# Fitting a Minibinder to a Bacterial HTH Protein

The target is a bacterial helix-turn-helix (HTH) domain-containing protein, or possibly one domain of it.

Target sequence: MRATPIGGESAINASERRREIIEILFSRTEKVKINDLVVRFGTCRRTIRYDVEILSLTYQIGSTPGRHGGIYIDSPIHSQPRYLTPEEAAALLHMLSYIQEEDKTYLKSILRDLARIDRL

Starting binder, a 79-residue minibinder: SNMPEKAARVLKNMKRAHKAYKSGKISRAQYQREVRKLKREINRLIRGTRRDVRRGKMSRKDARGIITFLKILFAMLNQ

Here is the predicted structure of the unmutated complex.
Amino acid sequence: MRATPIGGESAINASERRREIIEILFSRTEKVKINDLVVRFGTCRRTIRYDVEILSLTYQIGSTPGRHGGIYIDSPIHSQPRYLTPEEAAALLHMLSYIQEEDKTYLKSILRDLARIDRL
Amino acid sequence: SNMPEKAARVLKNMKRAHKAYKSGKISRAQYQREVRKLKREINRLIRGTRRDVRRGKMSRKDARGIITFLKILFAMLNQ
Repeated sequence: MRATPIGGESAINASERRREIIEILFSRTEKVKINDLVVRFGTCRRTIRYDVEILSLTYQIGSTPGRHGGIYIDSPIHSQPRYLTPEEAAALLHMLSYIQEEDKTYLKSILRDLARIDRL
Repeated sequence: SNMPEKAARVLKNMKRAHKAYKSGKISRAQYQREVRKLKREINRLIRGTRRDVRRGKMSRKDARGIITFLKILFAMLNQ
């Protein structure tokens, strides 16, 4: 399956971009600069920050703020990419502000099963 | 206008029913009745959310989030 050409029309969908972002983060040993992702995907910093927020629902992502900021996988545990659909991730993020803390634990436990993390 | 709060209440009620069943407070038949009630409420909220969009009460983006969340809950009830 062919990805949208780099530097061309902005045709790569957000799902494909997020998948590429997480694969980059797992493949690198050092921080990934936000501006490098901006250039790579032909988009803006706000879009990349939103992507990272969505990915943070399922990955432990650390960041260093500022112009020289970067992102990285902030976990010593060997992990594989886990897949919620981008729509599912965005929906959960939107709803978190309406969900009481005691209910978030329940939600996260059954999302783990539904997301089929163990099935890979 | 309070659709997100209603959707969050479905999650709370799912948690309550599940815990009541696992602790033995309700039977399997009672739990299945609660599940059916929750599925009906989910469908009602999806329809209400779509209606709110048509009437200009809610953005399409917000409605997509609420509906997608409700579909996730529905899928969880089918396990």

The site is a mostly helical stretch near the target's C-terminus. It offers nonpolar side chains (L92, M95, I99, L107, I110), two tyrosines (Y98, Y106) and two acidic pairs (E87 and E88, E102 and D103). The binder faces it with helices 1 and 3. Throughout, residues numbered up to 79 are the binder's, and higher numbers are the target's.

All structures and binding outcomes here are computed, not measured. Each mutant is built from and compared with the working design, the best so far, which is initially the starting binder.

## Mutant 1

Problem: Do L to K at position 11 and H to L at position 18 give the target a stronger partner?

Solution: No, a weaker one is predicted. On helix 1, L11 nestles against I99, Y106 and L107, while H18 only grazes Y106. The mutant has no reliable pose, but burying a charge among those side chains is a likely cost.

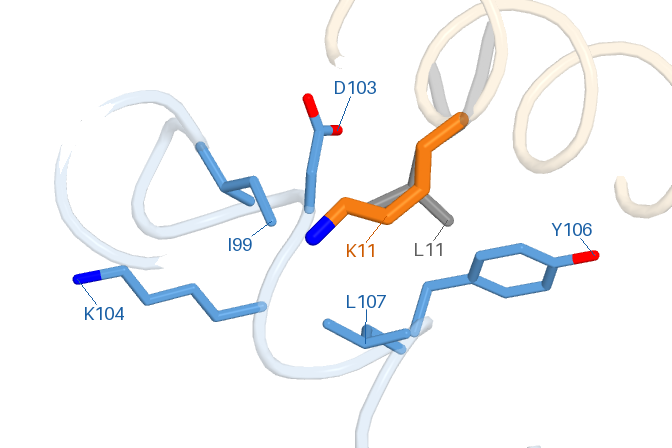
L to K at position 11, overlaid on the earlier pose, with the old side chain gray, the new one orange, and target residues including I99, Y106 and L107 blue. These views use one predicted model apiece and draw its polar contacts as dashes; the text counts only contacts that most of the models share.

## Mutant 2

Problem: After A to L at position 8, F to N at position 69 and A to M at position 75, does binding go down?

Solution: Yes, predicted binding falls. F69 on helix 3 reaches into L92, M95, I99 and L107, A8 meets Y98, and A75 has no steady partner. The mutant cannot be placed confidently. A small polar amide probably replaces the ring poorly, though the other substitutions may contribute.

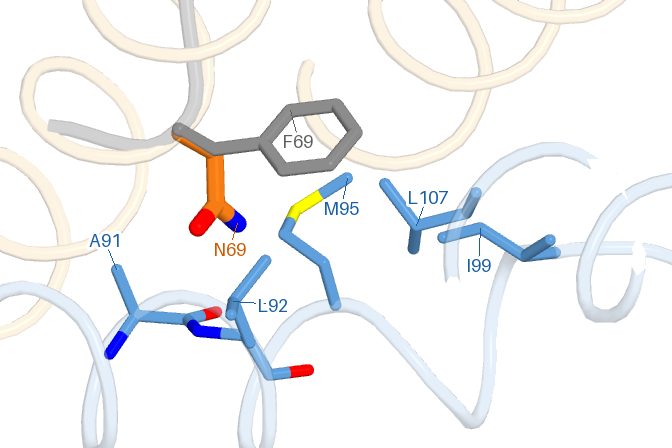
F to N at position 69, overlaid on the earlier pose near target L92, M95, I99 and L107.

## Mutant 3

Problem: Do A to I at position 7 and K to R at position 12 improve binding?

Solution: No, modelled binding worsens. A7 just brushes M95, while K12 hydrogen-bonds to Q100 and forms salt bridges with E102 and D103. Branched isoleucine may crowd M95, but without a dependable pose the cause stays open.

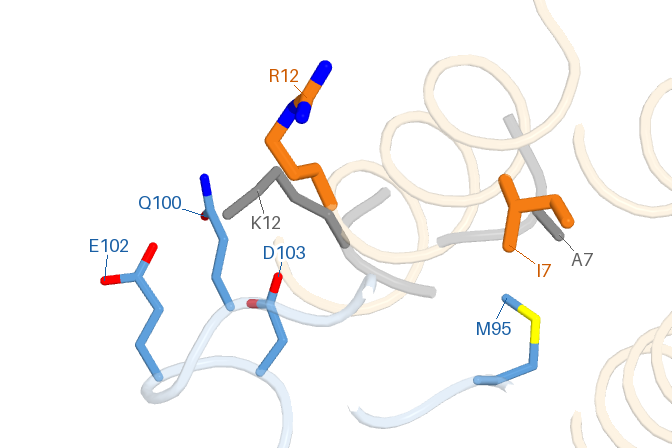
K to R at position 12 and A to I at position 7, overlaid on the earlier pose near target M95, Q100, E102 and D103.

## Mutant 4

Problem: Are K to R at position 15 and M to S at position 76 bad news for binding?

Solution: No, the prediction is very good news, and this becomes the working design. K15 pairs with D103 and leans on Y106. R15 keeps Y106 and bridges both E102 and D103, as its broad guanidinium group allows. S76 retains methionine's contact with I110 but gives up L114. The binder shifts, bringing L11 against D103, I72 against L111 and A75 against L114. Either substitution could drive the gain.

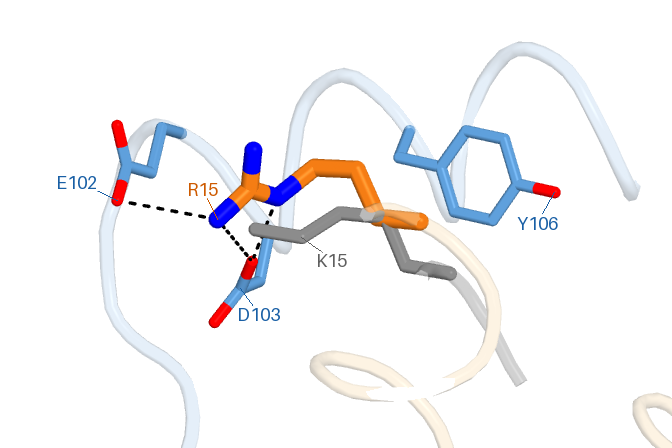
K to R at position 15, beside target E102, D103 and Y106.

## Mutant 5

Problem: Do L to G at position 11, K to Y at position 12 and K to A at position 61 make a stronger partner?

Solution: No, a far weaker one is expected. Glycine removes the side chain lying against I99, Y106 and L107, and tyrosine cannot reproduce K12's salt bridge to D103. No trustworthy pose emerges, but those losses seem likelier causes than replacing K61, which has no lasting target contact.

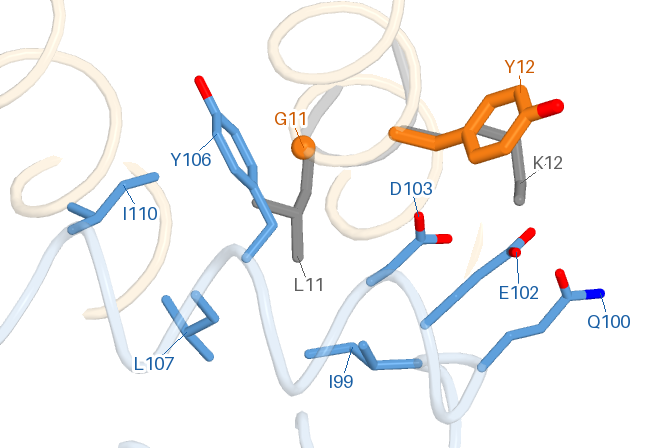
L to G at position 11 and K to Y at position 12, overlaid on the earlier pose near target I99, Q100, D103 and Y106.

## Mutant 6

Problem: With A to W at position 7, G to M at position 65 and I to W at position 72, does binding drop?

Solution: Yes, computed binding drops steeply. A7 skims M95, G65 lies close to A91, L92 and M95, and I72 fits against L92 and L111. Three larger side chains may hold the helices off the target, although the uncertain pose cannot single one out.

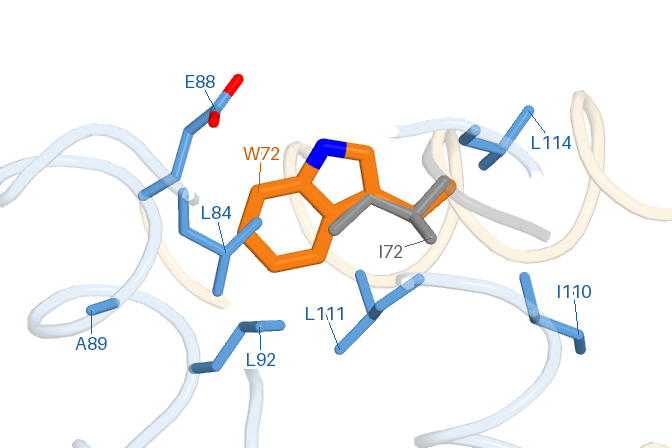
I to W at position 72, overlaid on the earlier pose near target E88, L92 and L111.

## Mutant 7

Problem: Is binding improved by K to R at position 12 and K to N at position 61?

Solution: No, the predicted effect is roughly neutral, so neither is kept. R12 still touches D103 but lacks lysine's salt bridge and its hydrogen bond to Q100, suggesting that both are dispensable. Position 61 stays unengaged. Suspicion in mutant 3 now leans toward I7.

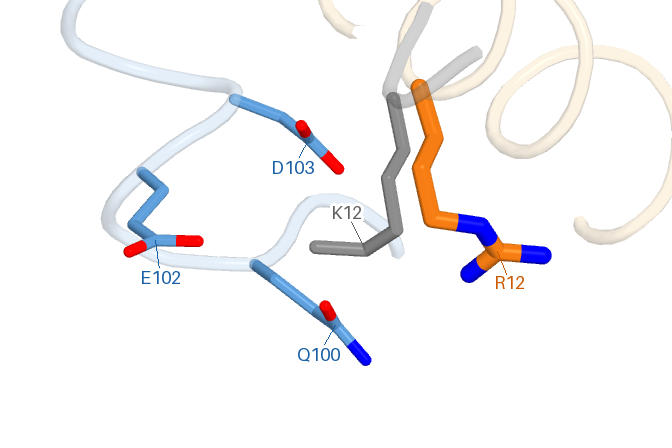
K to R at position 12, beside target Q100, E102 and D103.

## Mutant 8

Problem: Do D to A at position 62, F to L at position 69 and L to A at position 73 spell trouble for binding?

Solution: Yes, a large loss is predicted. D62 lightly touches H94, as L73 does L107 and I110, while F69 fills the nonpolar patch. The mutant's placement is unresolved. Shrinking positions 69 and 73 together plausibly leaves that patch underfilled, even though both remain hydrophobic.

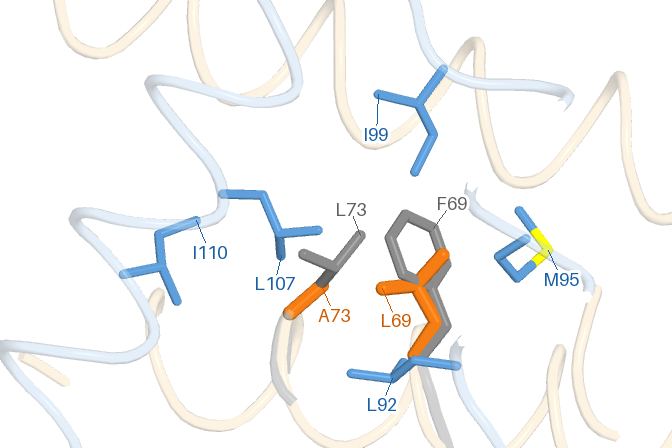
F to L at position 69 and L to A at position 73, overlaid on the earlier pose near target L92, M95, L107 and I110.

## Mutant 9

Problem: Does the target gain a stronger partner from A to L at position 8, M to R at position 14 and F to H at position 69?

Solution: No, the modelled partner is much weaker. A8 rests on Y98, and M14 lies at the fringe of Y106 and I110. Histidine keeps a ring at 69, but a smaller, more polar one that probably suits L92 and L107 poorly. No reliable pose is available to apportion the loss.

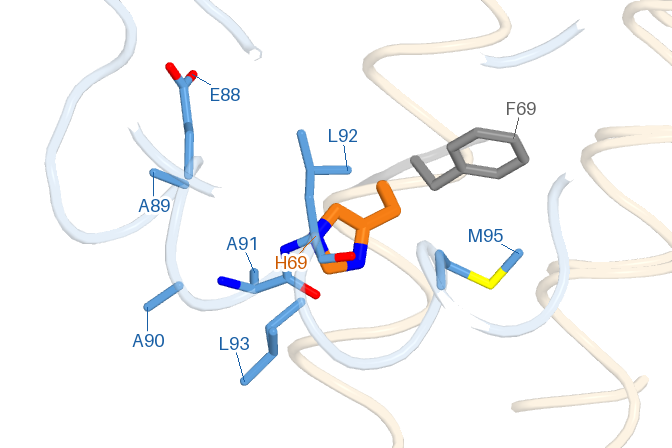
F to H at position 69, overlaid on the earlier pose near target A91, L92 and M95.

## Mutant 10

Problem: After L to N at position 11, G to F at position 65 and F to P at position 69, does binding decline?

Solution: Yes, predicted binding declines sharply. L11 and F69, which share I99 and L107, are both replaced, and proline can also distort helix 3. That could explain the lack of a settled pose, so little is learned about adding bulk at 65.

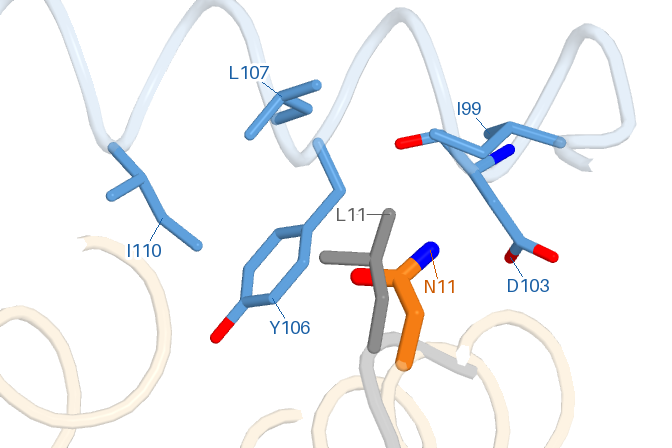
L to N at position 11, overlaid on the earlier pose near target I99, Y106 and L107.

## Mutant 11

Problem: Do R to S at position 15 and D to S at position 62 improve binding?

Solution: No, computed binding is about level, and the working design stands. S15 keeps Y106 but loses both salt bridges, and position 62 still grazes H94. M14 gains Y106 and T68 gains E87, while I72 leaves L111. Either the new contacts compensate, or R15's charge matters less than its bridges suggest.

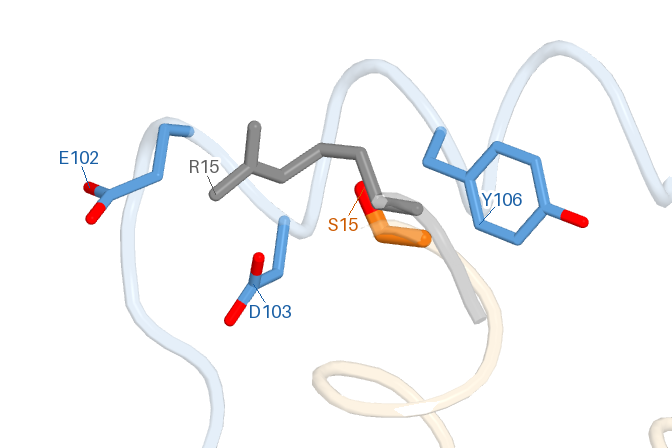
R to S at position 15, beside target E102, D103 and Y106.

## Mutant 12

Problem: Are E to P at position 5, K to R at position 12 and S to A at position 76 bad news?

Solution: No, the prediction is neither good nor bad, and none is retained. P5 still meets Y98, near the start of a helix, where proline is often tolerated. R12 again touches D103 without lysine's polar bonds, and A76 keeps I110. M14 gains Y106, T68 hydrogen-bonds to E87, and I72 loses L111.

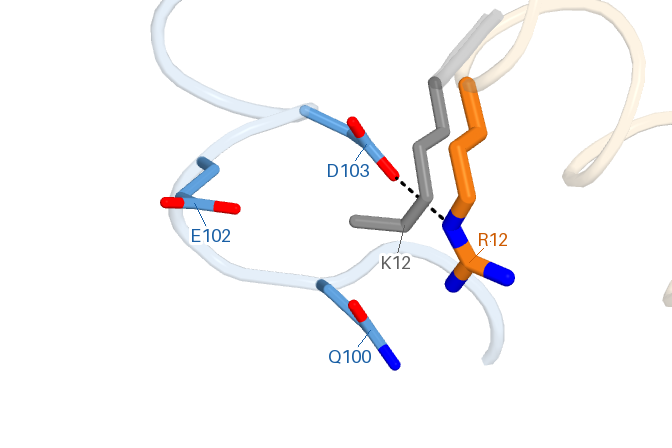
K to R at position 12, with target Q100, E102 and D103.

## Mutant 13

Problem: Do R to V at position 64 and I to E at position 66 yield a stronger partner?

Solution: No, an equivalent one is predicted, so the working design stays. Neither R64 nor V64 holds a steady contact. E66 only brushes H94 and M95, much as I66 brushes M95, while D62 settles against H94. Both substituted positions appear peripheral enough to accept different chemistry.

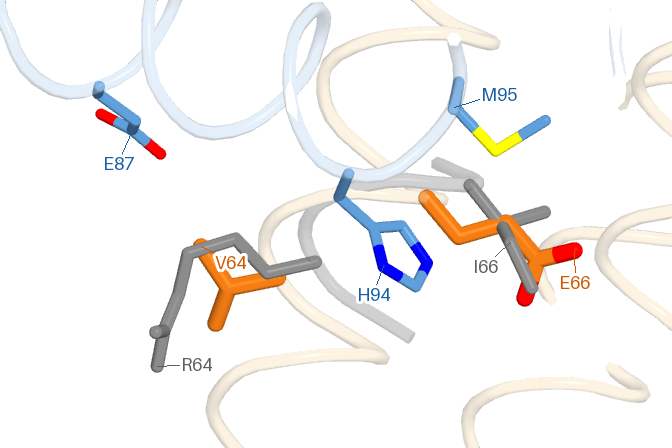
I to E at position 66 and R to V at position 64, near target E87, H94 and M95.

## Mutant 14

Problem: With L to Y at position 11, I to V at position 66 and I to H at position 72, does binding go down?

Solution: Yes, modelled binding falls a long way. L11 and I72 both meet nonpolar surfaces, including L107 and L92 respectively, whereas I66 hardly reaches M95. Rigid rings with polar groups may fit those surfaces badly, though there is no convincing pose to confirm it.

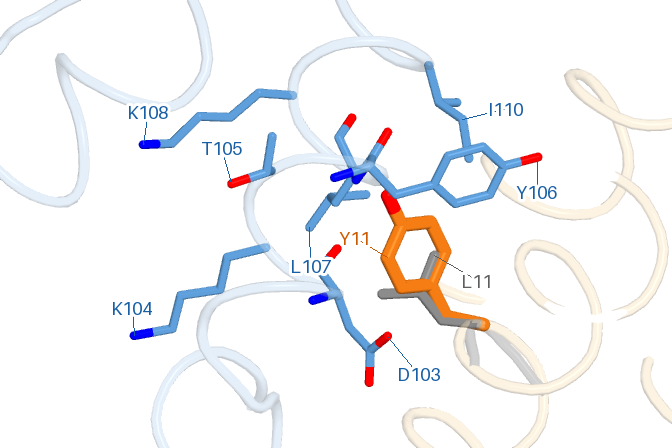
L to Y at position 11, overlaid on the earlier pose near target D103, Y106, L107 and I110.

## Mutant 15

Problem: Do R to I at position 16, S to A at position 76 and N to S at position 78 improve binding?

Solution: No, little change is predicted, and none is adopted. Positions 16 and 78 have no consistent target partner before or after. Alanine meets I110 as serine does, so the hydroxyl seems unnecessary. M14, T68 and I72 adjust as in mutant 12.

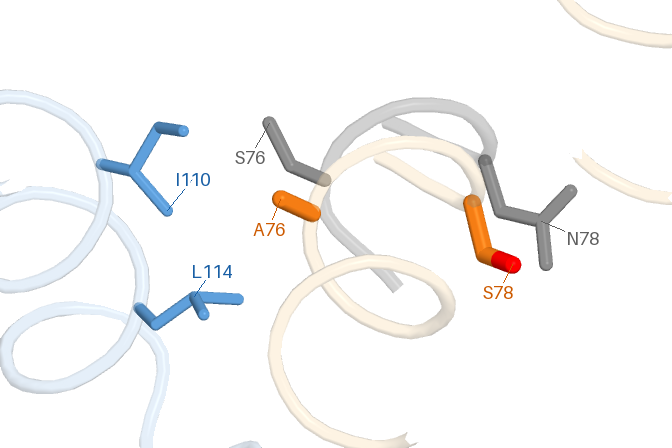
S to A at position 76 and N to S at position 78, near target I110 and L114.

## Mutant 16

Problem: Are G to H at position 65, I to V at position 66 and S to A at position 76 bad news for binding?

Solution: No, they are good news: predicted binding improves, and all three enter the working design. Where glycine scarcely reaches the target, H65 lies against A90, A91 and H94. V66 still skims M95, and A76 keeps I110. M14 gains Y106, R15 presses on D103, I72 trades L111 for E88, and A75 loses L114.

Position 65 is the likeliest contributor, since it covers new surface and replacing glycine tends to steady a helix. However, it is not tested alone.

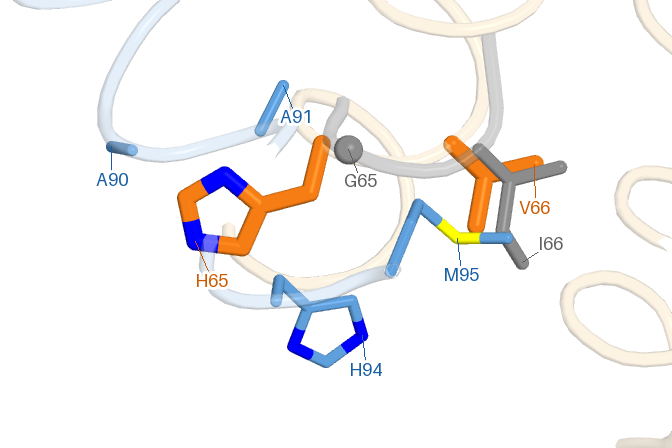
G to H at position 65 and I to V at position 66, beside target A90, A91, H94 and M95.

## Mutant 17

Problem: Do E to K at position 5, K to R at position 12 and H to L at position 65 make a stronger partner?

Solution: No, a comparable one is expected, and the working design is unchanged. L65 covers the same A90, A91 and H94, suggesting that filling the space matters more than histidine's chemistry. K5 keeps Y98 despite the reversed charge, and R12 retains only its nonbonded contact with D103.

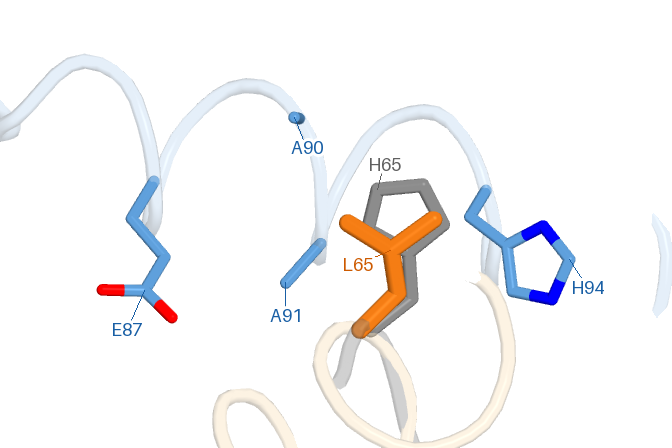
H to L at position 65, beside target E87, A90, A91 and H94.

## Mutant 18

Problem: After K to L at position 12 and F to A at position 69, does binding weaken?

Solution: Yes, computed binding weakens greatly. Leucine cannot make K12's polar bonds to Q100 and D103, and a methyl group cannot span L92, M95, I99 and L107. The pose is uncertain, but because R12 forgoes those bonds at little predicted cost, the missing ring is the stronger suspect.

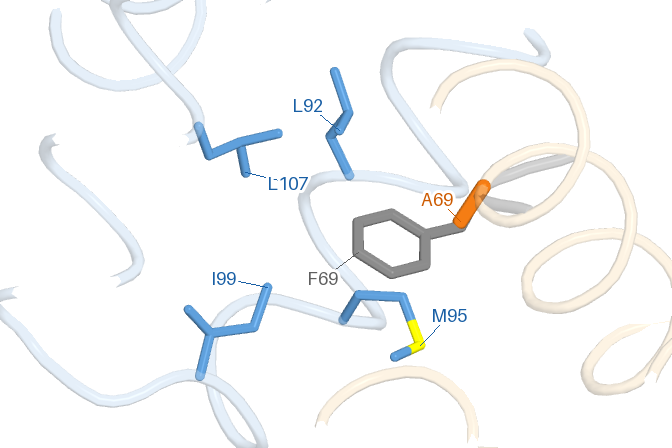
F to A at position 69, overlaid on the earlier pose near target L92, M95, I99 and L107.

## Mutant 19

Problem: Do A to L at position 8 and R to K at position 15 improve binding?

Solution: No, predicted binding is far worse. L8 reaches M95 and I99 as well as Y98, but E5 loses Y98 and L11 loses I99 and D103. K15 keeps Y106 and the D103 bridge while giving up E102. Since serine is tolerated at 15 in mutant 11, the likelier explanation is that L8 wedges its neighbours away from the target.

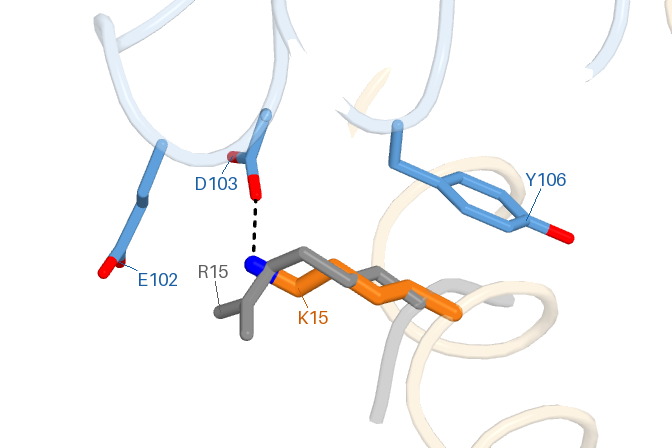
R to K at position 15, beside target E102, D103 and Y106.

## What the target wants

The best design overall is mutant 16, predicted to bind far better than the start, with a confidently modelled interface. It carries K to R at position 15, G to H at position 65, I to V at position 66 and M to A at position 76.

Final sequence: SNMPEKAARVLKNMRRAHKAYKSGKISRAQYQREVRKLKREINRLIRGTRRDVRRGKMSRKDARHVITFLKILFAALNQ

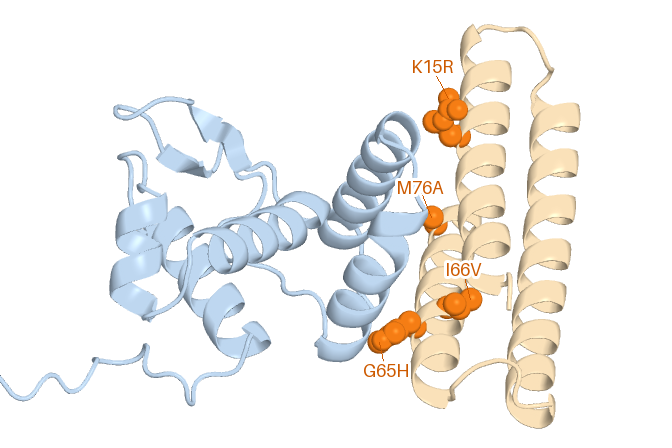
The whole final complex, with the target pale blue, the binder pale orange and side chains that differ from the start as orange spheres.

The predictions favor a hydrophobic centre, with the binder's L11 and F69 sharing the target's I99 and L107, and I72 resting against L92. Every mutant that alters one of these three fares worse, although each also carries other substitutions.

Around that centre, they favor histidine or leucine at 65 against A90, A91 and H94, alanine at 8 beside Y98, and a small residue at 76 beside I110. K12 and R15 complement the acidic E102 and D103 region, though individual salt bridges appear negotiable. Positions 5, 16, 61, 64, 66 and 78 accept quite different side chains.

The predictions argue against shrinking F69, introducing polar groups at 11, 69 or 72, and adding bulk at 7, 8 or 72. Extra size seems to help only where it reaches open target surface without displacing the hydrophobic centre.